The target is the heavy-metal-associated (HMA) domain of mercuric reductase from Pseudomonas fluorescens. The binding site spans two helices, their neighbouring loops and the final strand, and the binder is an antibody Fv.

Target sequence: MTEITVNGMTCTSCATHVKDALEKIPGVNAAVVSYPESRAQVMADTAVSHNQLLAAIAALGYQGS

Starting design: VH: EVQLVESGGDLVKPGGSLKLSCAASRFTFSRYSMSWVRQTPDKRLEWVATILGYENITYYPDSVKGRFTISRDNAKNTLYLQMSSLRSEDTAMYYCARFSQMLLDYWGQGTSVTVSS VL: DVVMTQTPLSLPVSLGDQASISCRSSQSHLDSDGSSMVHWYLQKPGQSPKVLMYKISNRASGVSDRFSGSGSGTDFTLKISRVEAEDLGVYFCSQTEEVKTTFGAGTKLELK

A model of the two together, with the target as the first chain:
């Protein structure tokens, strides 16, 4: 499981869009996203890189780290 | 308040090249994804490029892919658009915009590009 | 590709009128919780576009409560309760689907 800080989310809908985008990545099994905690917890195959997760977050206009 | 200022628009001939700049200030530029959007003479808006605030990953629509290159210099707070193989249909006002929360939330004033023989 | 269709393309009004602008998407824009990234921009004469409404019904900072947005699925509406002179310009709807933004053709709000 990989934990990512996601800045810029302001509502539950923002968190849902981040979750949906992360779960579209081949090899991601599940993502739990919390906007109050600015956090995504991602369960993924070892082939999924941290870089892929951060790029998907930036593609929605949020800031991941 | 976020400030974006475009420059470098010009009159060029078909097949020519041009590089646009966008100076950004009053926000942490390196953390944000940035886009170029153009407005054609009929006033229609079209997204033409995005560069992510992560690893400088880039995206283009098919209409400009292979001809346009978006880039950034985070040390200079500057966004660029290198345009090549220009066509008359590339004639437009080119806007720099910040992409945040799936929204183009701040736009510059634009720079005019005319492609004409 | 998504197509956003705005109607009308031109909307002549008198000051004080109510105004309504429609935007229809070629594809449903619901995410897994039923929300959509549909936005409205206003371009006043001689200016660049500026966010007016975001995520259907949220007003951008400084936008009068005379503006309201509604809609779901493929059909979205922007309403102005009483048109004032500063409201004149071109209104664009848009939909964003990751990095991509698709715009409607615009509706010009102008005086009769």
């Amino acid at each position: 499981m990989t934990e990512i800080t996601v800045n810029g989310m302001t509502c539950t809908s923002c968190a849902t869009h981040v979750k949906d985008a992360l779960e579209k990545i081949p090899g991601v099994n599940a993502a739990v996203v919390s906007y109050p905690e600015s956090r995504a917890q991602v369960m993924a195959d070892t082939a999924v890189s941290h870089n892929q997760l951060l790029a998907a977050i930036a593609a929605l206009g949020y800031q991941g780290s | 308040e976020v400030q974006l200022v475009e420059s470098g628009g010009d009159l060029v001939k078909p097949g020519g090249s041009l590089k646009l700049s966008c100076a950004a200030s009053r926000f942490t530029f390196s953390r944000y994804s940035m886009s170029w959007v153009r407005q054609t003479p009929d006033k229609r808006l079209e997204w033409v490029a995005t560069i992510l605030g992560y690893e400088n990953i880039t995206y283009y629509p098919d209409s400009v892919k292979g001809r346009f290159t978006i880039s950034r210099d985070n040390a200079k707070n500057t966004l660029y658009l290198q345009m090549s193989s220009l066509r008359s249909e590339d004639t437009a006002m080119y806007y720099c915009a910040r992409f945040s929360q799936m929204l183009l939330d701040y736009w510059g004033q634009g720079t005019s590009v005319t492609v004409s023989s | 590709d998504v197509v956003m269709t705005q109607t009308p393309l031109s909307l002549p009004v008198s000051l004080g009128d109510q105004a309504s602008i429609s935007c229809r998407s070629s594809q449903s824009h619901l995410d897994s919780d039923g929300s959509s990234m549909v936005h409205w921009y206003l371009q006043k004469p001689g200016q660049s576009p500026k966010v007016l409404m975001y995520k259907i019904s949220n007003r951008a900072s400084g936008v009068s409560d005379r503006f309201s947005g509604s809609g779901s699925g493929t059909d979205f509406t922007l309403k102005i309760s009483r048109v004032e002179a500063e409201d004149l310009g071109v209104y664009f709807c848009s939909q964003t689907e990751e990095v991509k933004t698709t715009f409607g053709a615009g509706t010009k709000l102008e005086l009769k």

All structures and effects described here come from computation rather than experiment. Numbering is sequential along each chain. Binder residues are labelled heavy or light, and unlabelled residues belong to the target. Each mutant is compared with the parent, meaning the best design so far.

## Heavy R31Y and Q101Y, light E98V

Heavy Arg31 contacts target Gln63, while heavy Gln101 lies against Gly8 and Tyr62 and hydrogen-bonds to Thr10 and Gly61. Light Glu98 touches Leu60 and forms a salt bridge with Lys24. If these replacements were made, binding would probably be severely compromised. The mutant has no reliable pose, so the loss cannot be traced to any one of them.

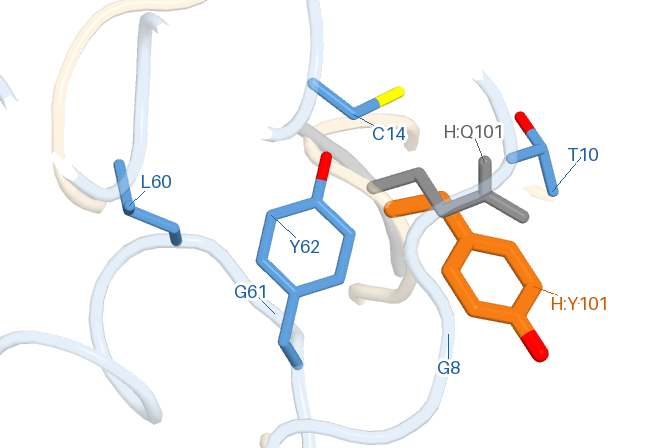
Heavy Q101Y near Gly8, Thr10, Gly61 and Tyr62, with the old side chain gray, the new one orange and target residues blue. Throughout, dashed lines are the polar contacts of just the one model drawn; the text goes by what most predictions agree on, which may be fewer bonds.

## Heavy Y54F and F99G, light D33S

Heavy Tyr54 hydrogen-bonds to Asn51 and rests on Leu54 and Ala55, heavy Phe99 covers Leu60 and Gly61, and light Asp33 hydrogen-bonds to Thr16. These replacements likely make the Fv a far looser binder than the parent. Again the model gives no dependable placement. Losing the ring over Leu60 is a plausible cause, though it is not tested alone.

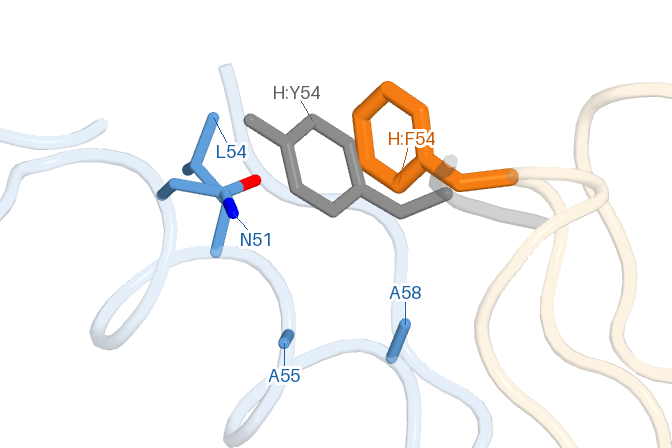
Heavy Y54F, laid onto the parent's pose, beside Asn51, Leu54, Ala55 and Ala58.

## Light D31A

Light Asp31, in CDR-L1, hydrogen-bonds to His17 and lies close to the like charge of Asp20. Against the target, the D31A variant is predicted to perform better than the parent. Alanine still touches His17, which gains a hydrogen bond from light Ser35. Removing the carboxylate probably relieves repulsion from Asp20. This mutant becomes the parent.

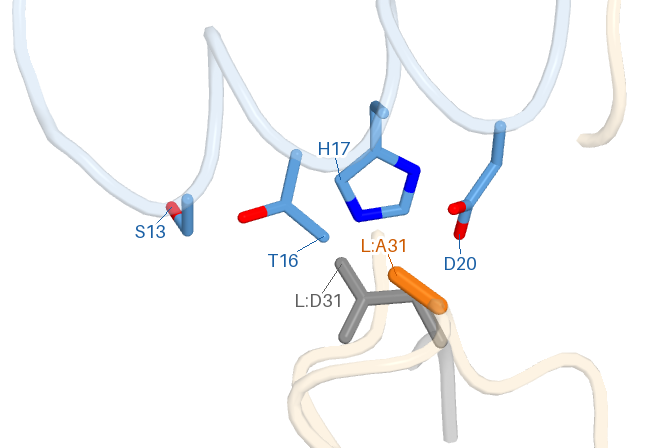
Light D31A beside Thr16, His17 and Asp20.

## Heavy S100A, light E98V

Heavy Ser100 only grazes Leu60 and Gly61, whereas light Glu98 pairs with Lys24 and touches Leu60. If both replacements were made, binding would probably be improved. Heavy Ala100 stays peripheral, and light Val98 settles on Ala59 and Leu60, although light Val99 loses a backbone hydrogen bond to Ala59. Nonpolar packing here may be worth more than the salt bridge, but the two replacements cannot be credited separately. Both are carried forward.

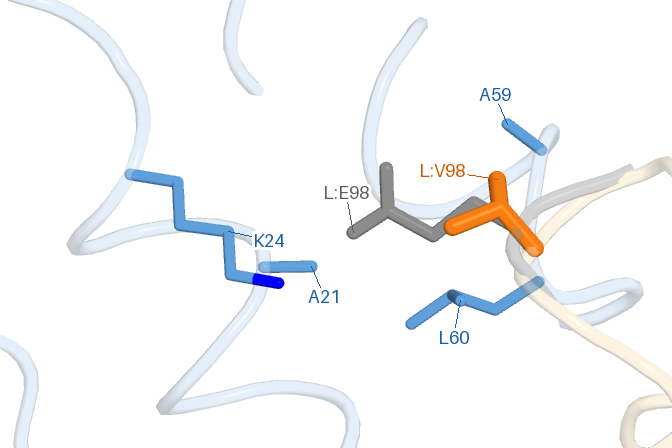
Light E98V near Lys24, Ala59 and Leu60.

## Light A31D

Light Ala31 rests against His17. Restoring the aspartate likely makes the Fv a much looser binder than the parent. Light Asp31 finds no stable contact, and light Asp33 loses its hydrogen bond to Thr16. Both directions of this exchange thus suggest that negative charge is unwelcome so near Asp20. The alanine stays.

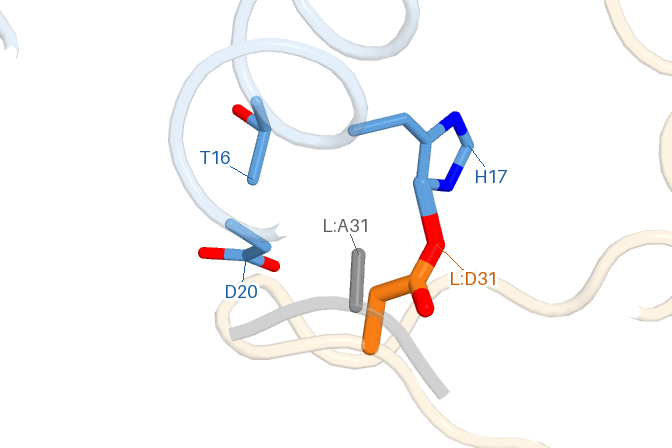
Light A31D near Thr16, His17 and Asp20.

## Heavy R31N, light S35D

Heavy Arg31 lies along Gln63 and hydrogen-bonds to the Gly64 backbone, while light Ser35 hydrogen-bonds to His17. Against the target, this variant is expected to perform worse than the parent. Heavy Asn31 scarcely reaches Gln63, whereas light Asp35 touches Ser13 and bonds to His17 through its backbone. The weakened hold on the target's strand may explain the loss, although neither replacement is isolated. The parent is retained.

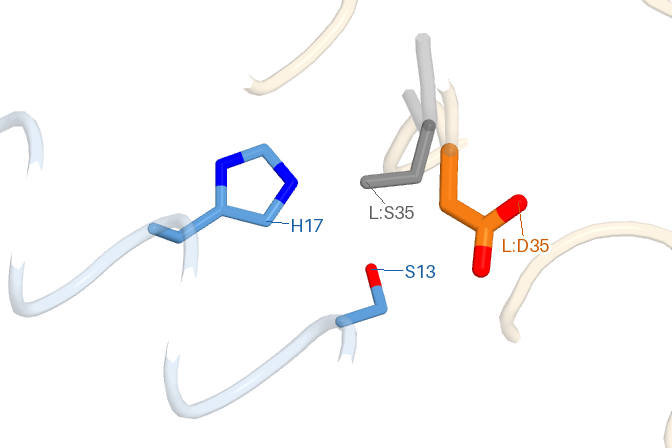
Light S35D beside Ser13 and His17.

## Heavy G53Y

Heavy Gly53, in CDR-H2, has no persistent contact with the target. If G53Y were made, binding would probably be badly compromised. The tyrosine reaches Ala58 and Gln63 and hydrogen-bonds to the Gly64 backbone. However, heavy Arg31 exchanges its own bond to Gly64 for one to Gln63, and heavy Tyr32 leaves Gln63. In this parent the ring seems to gain contacts at its neighbours' expense, and it is not kept.

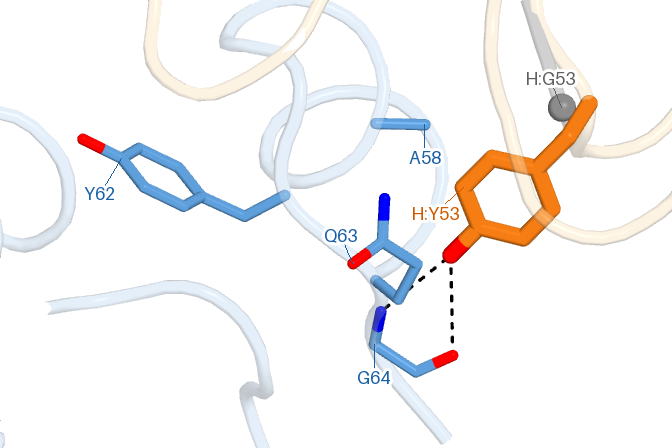
Heavy G53Y near Ala58, Tyr62, Gln63 and Gly64.

## Heavy Y54V

Heavy Tyr54 lies over Asn51, Leu54 and Ala55 and hydrogen-bonds to Asn51. Y54V likely makes the Fv neither tighter nor looser than the parent. Valine fits against Leu54, Ala55 and Ala58, and heavy Glu55 takes over the bond to Asn51. A small nonpolar side chain apparently suffices when a neighbour supplies the polar contact. The parent is unchanged.

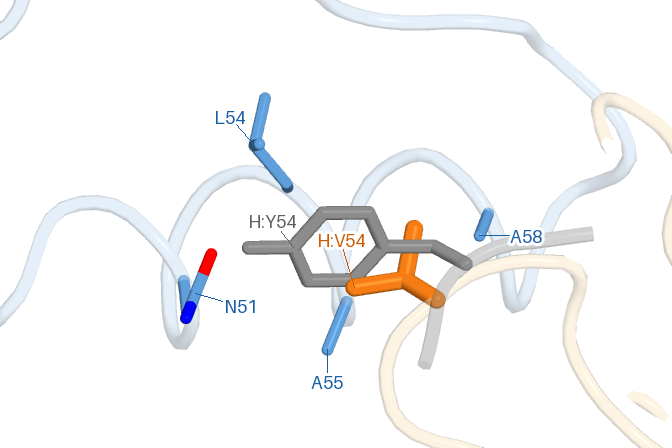
Heavy Y54V against Asn51, Leu54, Ala55 and Ala58.

## Heavy A100V, light M37F and V98K

Heavy Ala100 brushes Gly61, light Met37 rests on His17, and light Val98 covers Ala59 and Leu60. Against the target, this variant is predicted to perform far worse than the parent and is set aside. No trustworthy pose emerges. The added bulk may crowd the interface, or lysine may suit poorly a nonpolar patch near Lys24, but these possibilities cannot be separated.

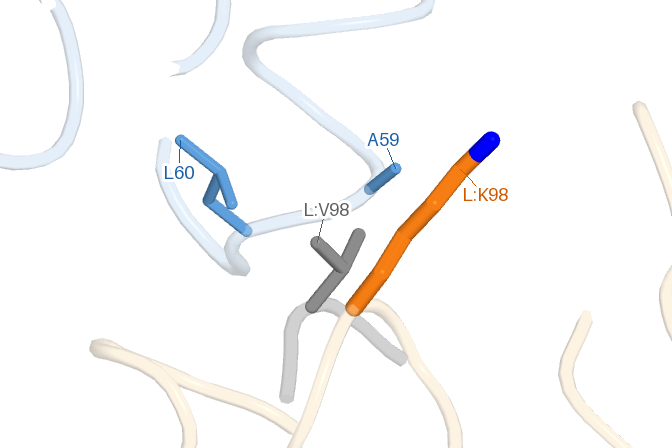
Light V98K beside Ala59 and Leu60.

## Heavy L52I

Heavy Leu52 sits on the helical face formed by Ala55, Ala58 and Ala59. If L52I were made, binding would probably be compromised. Isoleucine touches the same residues, while heavy Arg31 loses its bond to Gly64. The contacts offer no clear explanation, though branching nearer the backbone may fit this flat surface less well. Leucine is retained.

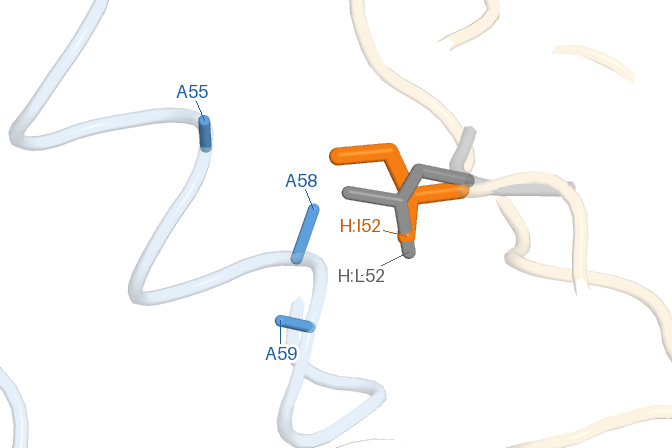
Heavy L52I on Ala55, Ala58 and Ala59.

## Light S32N

Light Ser32 hydrogen-bonds to Asp20 through both backbone and side chain. S32N likely makes the Fv a looser binder than the parent. Asparagine keeps no steady contact, perhaps because the larger side chain prevents the loop from approaching the carboxylate closely. Serine remains.

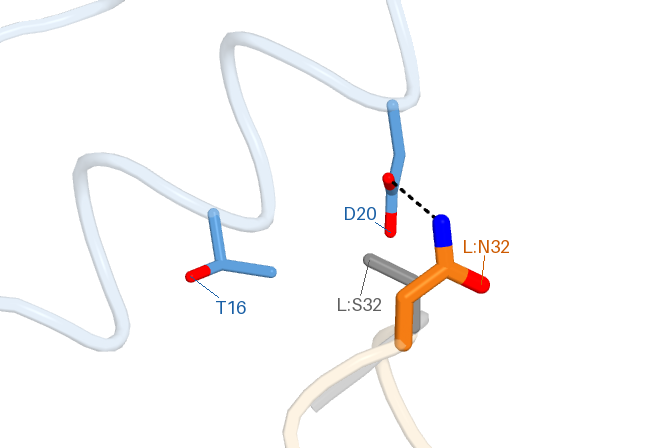
Light S32N near Thr16 and Asp20.

## Light S35Q

Light Ser35 hydrogen-bonds to His17. Against the target, the S35Q variant is expected to perform worse than the parent. Glutamine makes no lasting contact, and light Asp33 loses its bond to Thr16. The side chain is probably too long for this close approach to the helix, and it is not adopted.

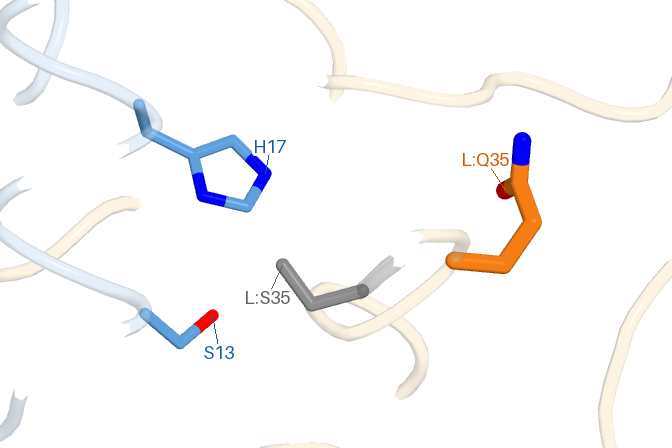
Light S35Q near Ser13 and His17.

## Heavy R31N and G53Y, light S35D

Heavy Arg31 holds Gln63 and Gly64, heavy Gly53 makes no steady contact, and light Ser35 bonds to His17. If these replacements were combined, binding would probably be greatly compromised. Heavy Tyr53 bonds to the backbones of Tyr62 and Gly64, and light Asp35 touches Ser13, but heavy Asn31 hardly meets Gln63. Heavy Tyr32, Ser33 and Gln101 lose contacts with Gln63, Ala58 and Thr10, respectively. The ring again appears to unsettle its surroundings, and the parent stands.

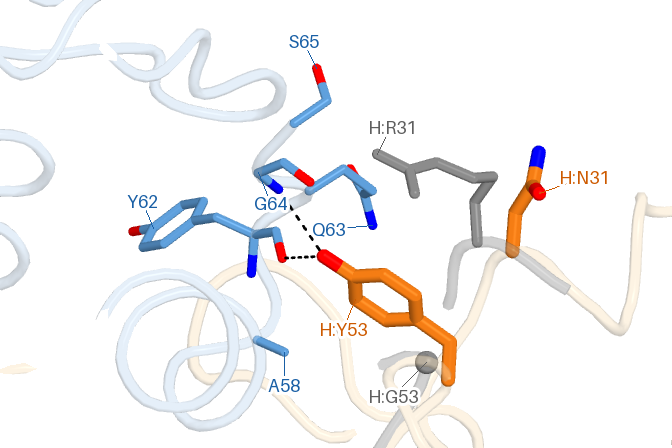
Heavy G53Y and R31N near Ala58, Tyr62, Gln63 and Gly64.

## Heavy G53Y and Y54V, light S35D

Heavy Gly53 has no regular partner, heavy Tyr54 covers Asn51, Leu54 and Ala55, and light Ser35 bonds to His17. Together these replacements likely make the Fv a tighter binder than the parent, and all are carried forward.

Heavy Tyr53 rests on Ala58 and bonds to the backbones of Tyr62 and Gly64, while heavy Val54 covers Leu54, Ala55 and Ala58, and heavy Glu55 engages Asn51. Light Asp35 makes backbone hydrogen bonds to Ser13 and His17. The side-chain bonds from heavy Gln101 to Thr10 and from light Ser32 to Asp20 are lost.

Unlike in the earlier G53Y mutants, heavy Tyr32 keeps its contact with Gln63, and heavy Arg31 bonds to both Gln63 and Gly64. Shrinking heavy residue 54 may give the adjacent tyrosine room to settle, although the contribution of light S35D is unresolved.

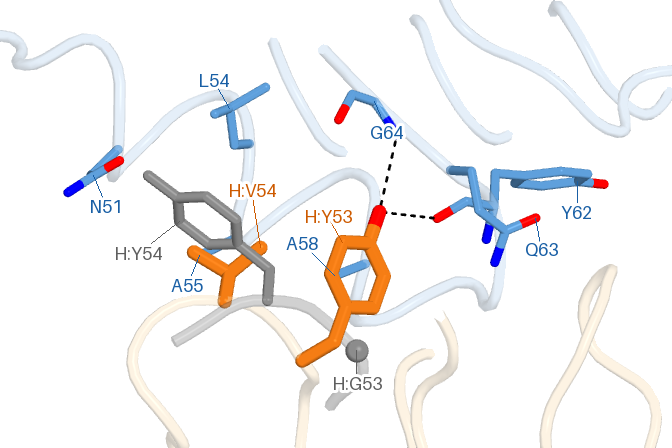
Heavy G53Y and Y54V near Asn51, Leu54, Ala55, Ala58, Tyr62 and Gly64.

## Heavy Q101W, light M37N

Heavy Gln101 lies against Gly8 and Tyr62 and shares a backbone hydrogen bond with Gly61, while light Met37 touches Cys14 and His17. Against the target, this variant is predicted to perform far worse than the parent and is discarded. Tryptophan preserves the glutamine's contacts, but light Asn37 only skims His17. Heavy Ser33 loses its bond to Ala58, and light Lys55 its bond to Thr10. Lost methionine packing, displacement by the large indole, or both could be responsible.

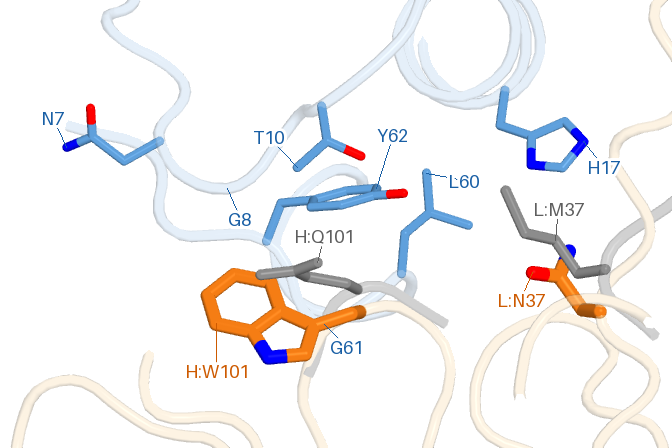
Heavy Q101W and light M37N near Gly8, Thr10, His17, Gly61 and Tyr62.

## What the target asks of a binder

The best design carries heavy G53Y, Y54V and S100A with light D31A, S35D and E98V. Its modelled interface is confident, and it is predicted to bind far better than the starting Fv.

Final design: VH: EVQLVESGGDLVKPGGSLKLSCAASRFTFSRYSMSWVRQTPDKRLEWVATILYVENITYYPDSVKGRFTISRDNAKNTLYLQMSSLRSEDTAMYYCARFAQMLLDYWGQGTSVTVSS VL: DVVMTQTPLSLPVSLGDQASISCRSSQSHLASDGDSMVHWYLQKPGQSPKVLMYKISNRASGVSDRFSGSGSGTDFTLKISRVEAEDLGVYFCSQTEVVKTTFGAGTKLELK

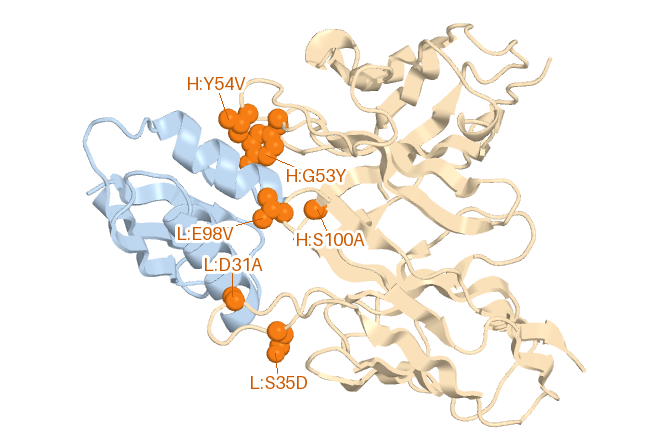
The final complex, with the target pale blue, the binder pale orange and side chains that differ from the start as orange spheres.

The predictions favor nonpolar cover for the target surface from Leu54 to Gly61, supplied by heavy Leu52, Val54, Phe99 and Met102 and light Val98 and Val99. Hydrogen bonds to the target backbone frame this patch, from heavy Ser33 to Ala58, heavy Met102 to Leu60 and heavy Gln101 to Gly61. At the strand they favor the long arginine at heavy 31, and tyrosine at heavy 53 only in the company of heavy Val54 and light Asp35.

Along the helix bearing His17 and Asp20, the predictions favor short side chains: alanine at light 31, serine at light 32, and serine or aspartate at light 35, with light Met37 packed against His17. They argue against an acid at light 31, amides at light 32 and 35, isoleucine at heavy 52, and adjacent tyrosines at heavy 53 and 54. Aromatic rings at heavy 101 and light 37 appear only in combinations with poor predicted binding, so the case against them is less certain.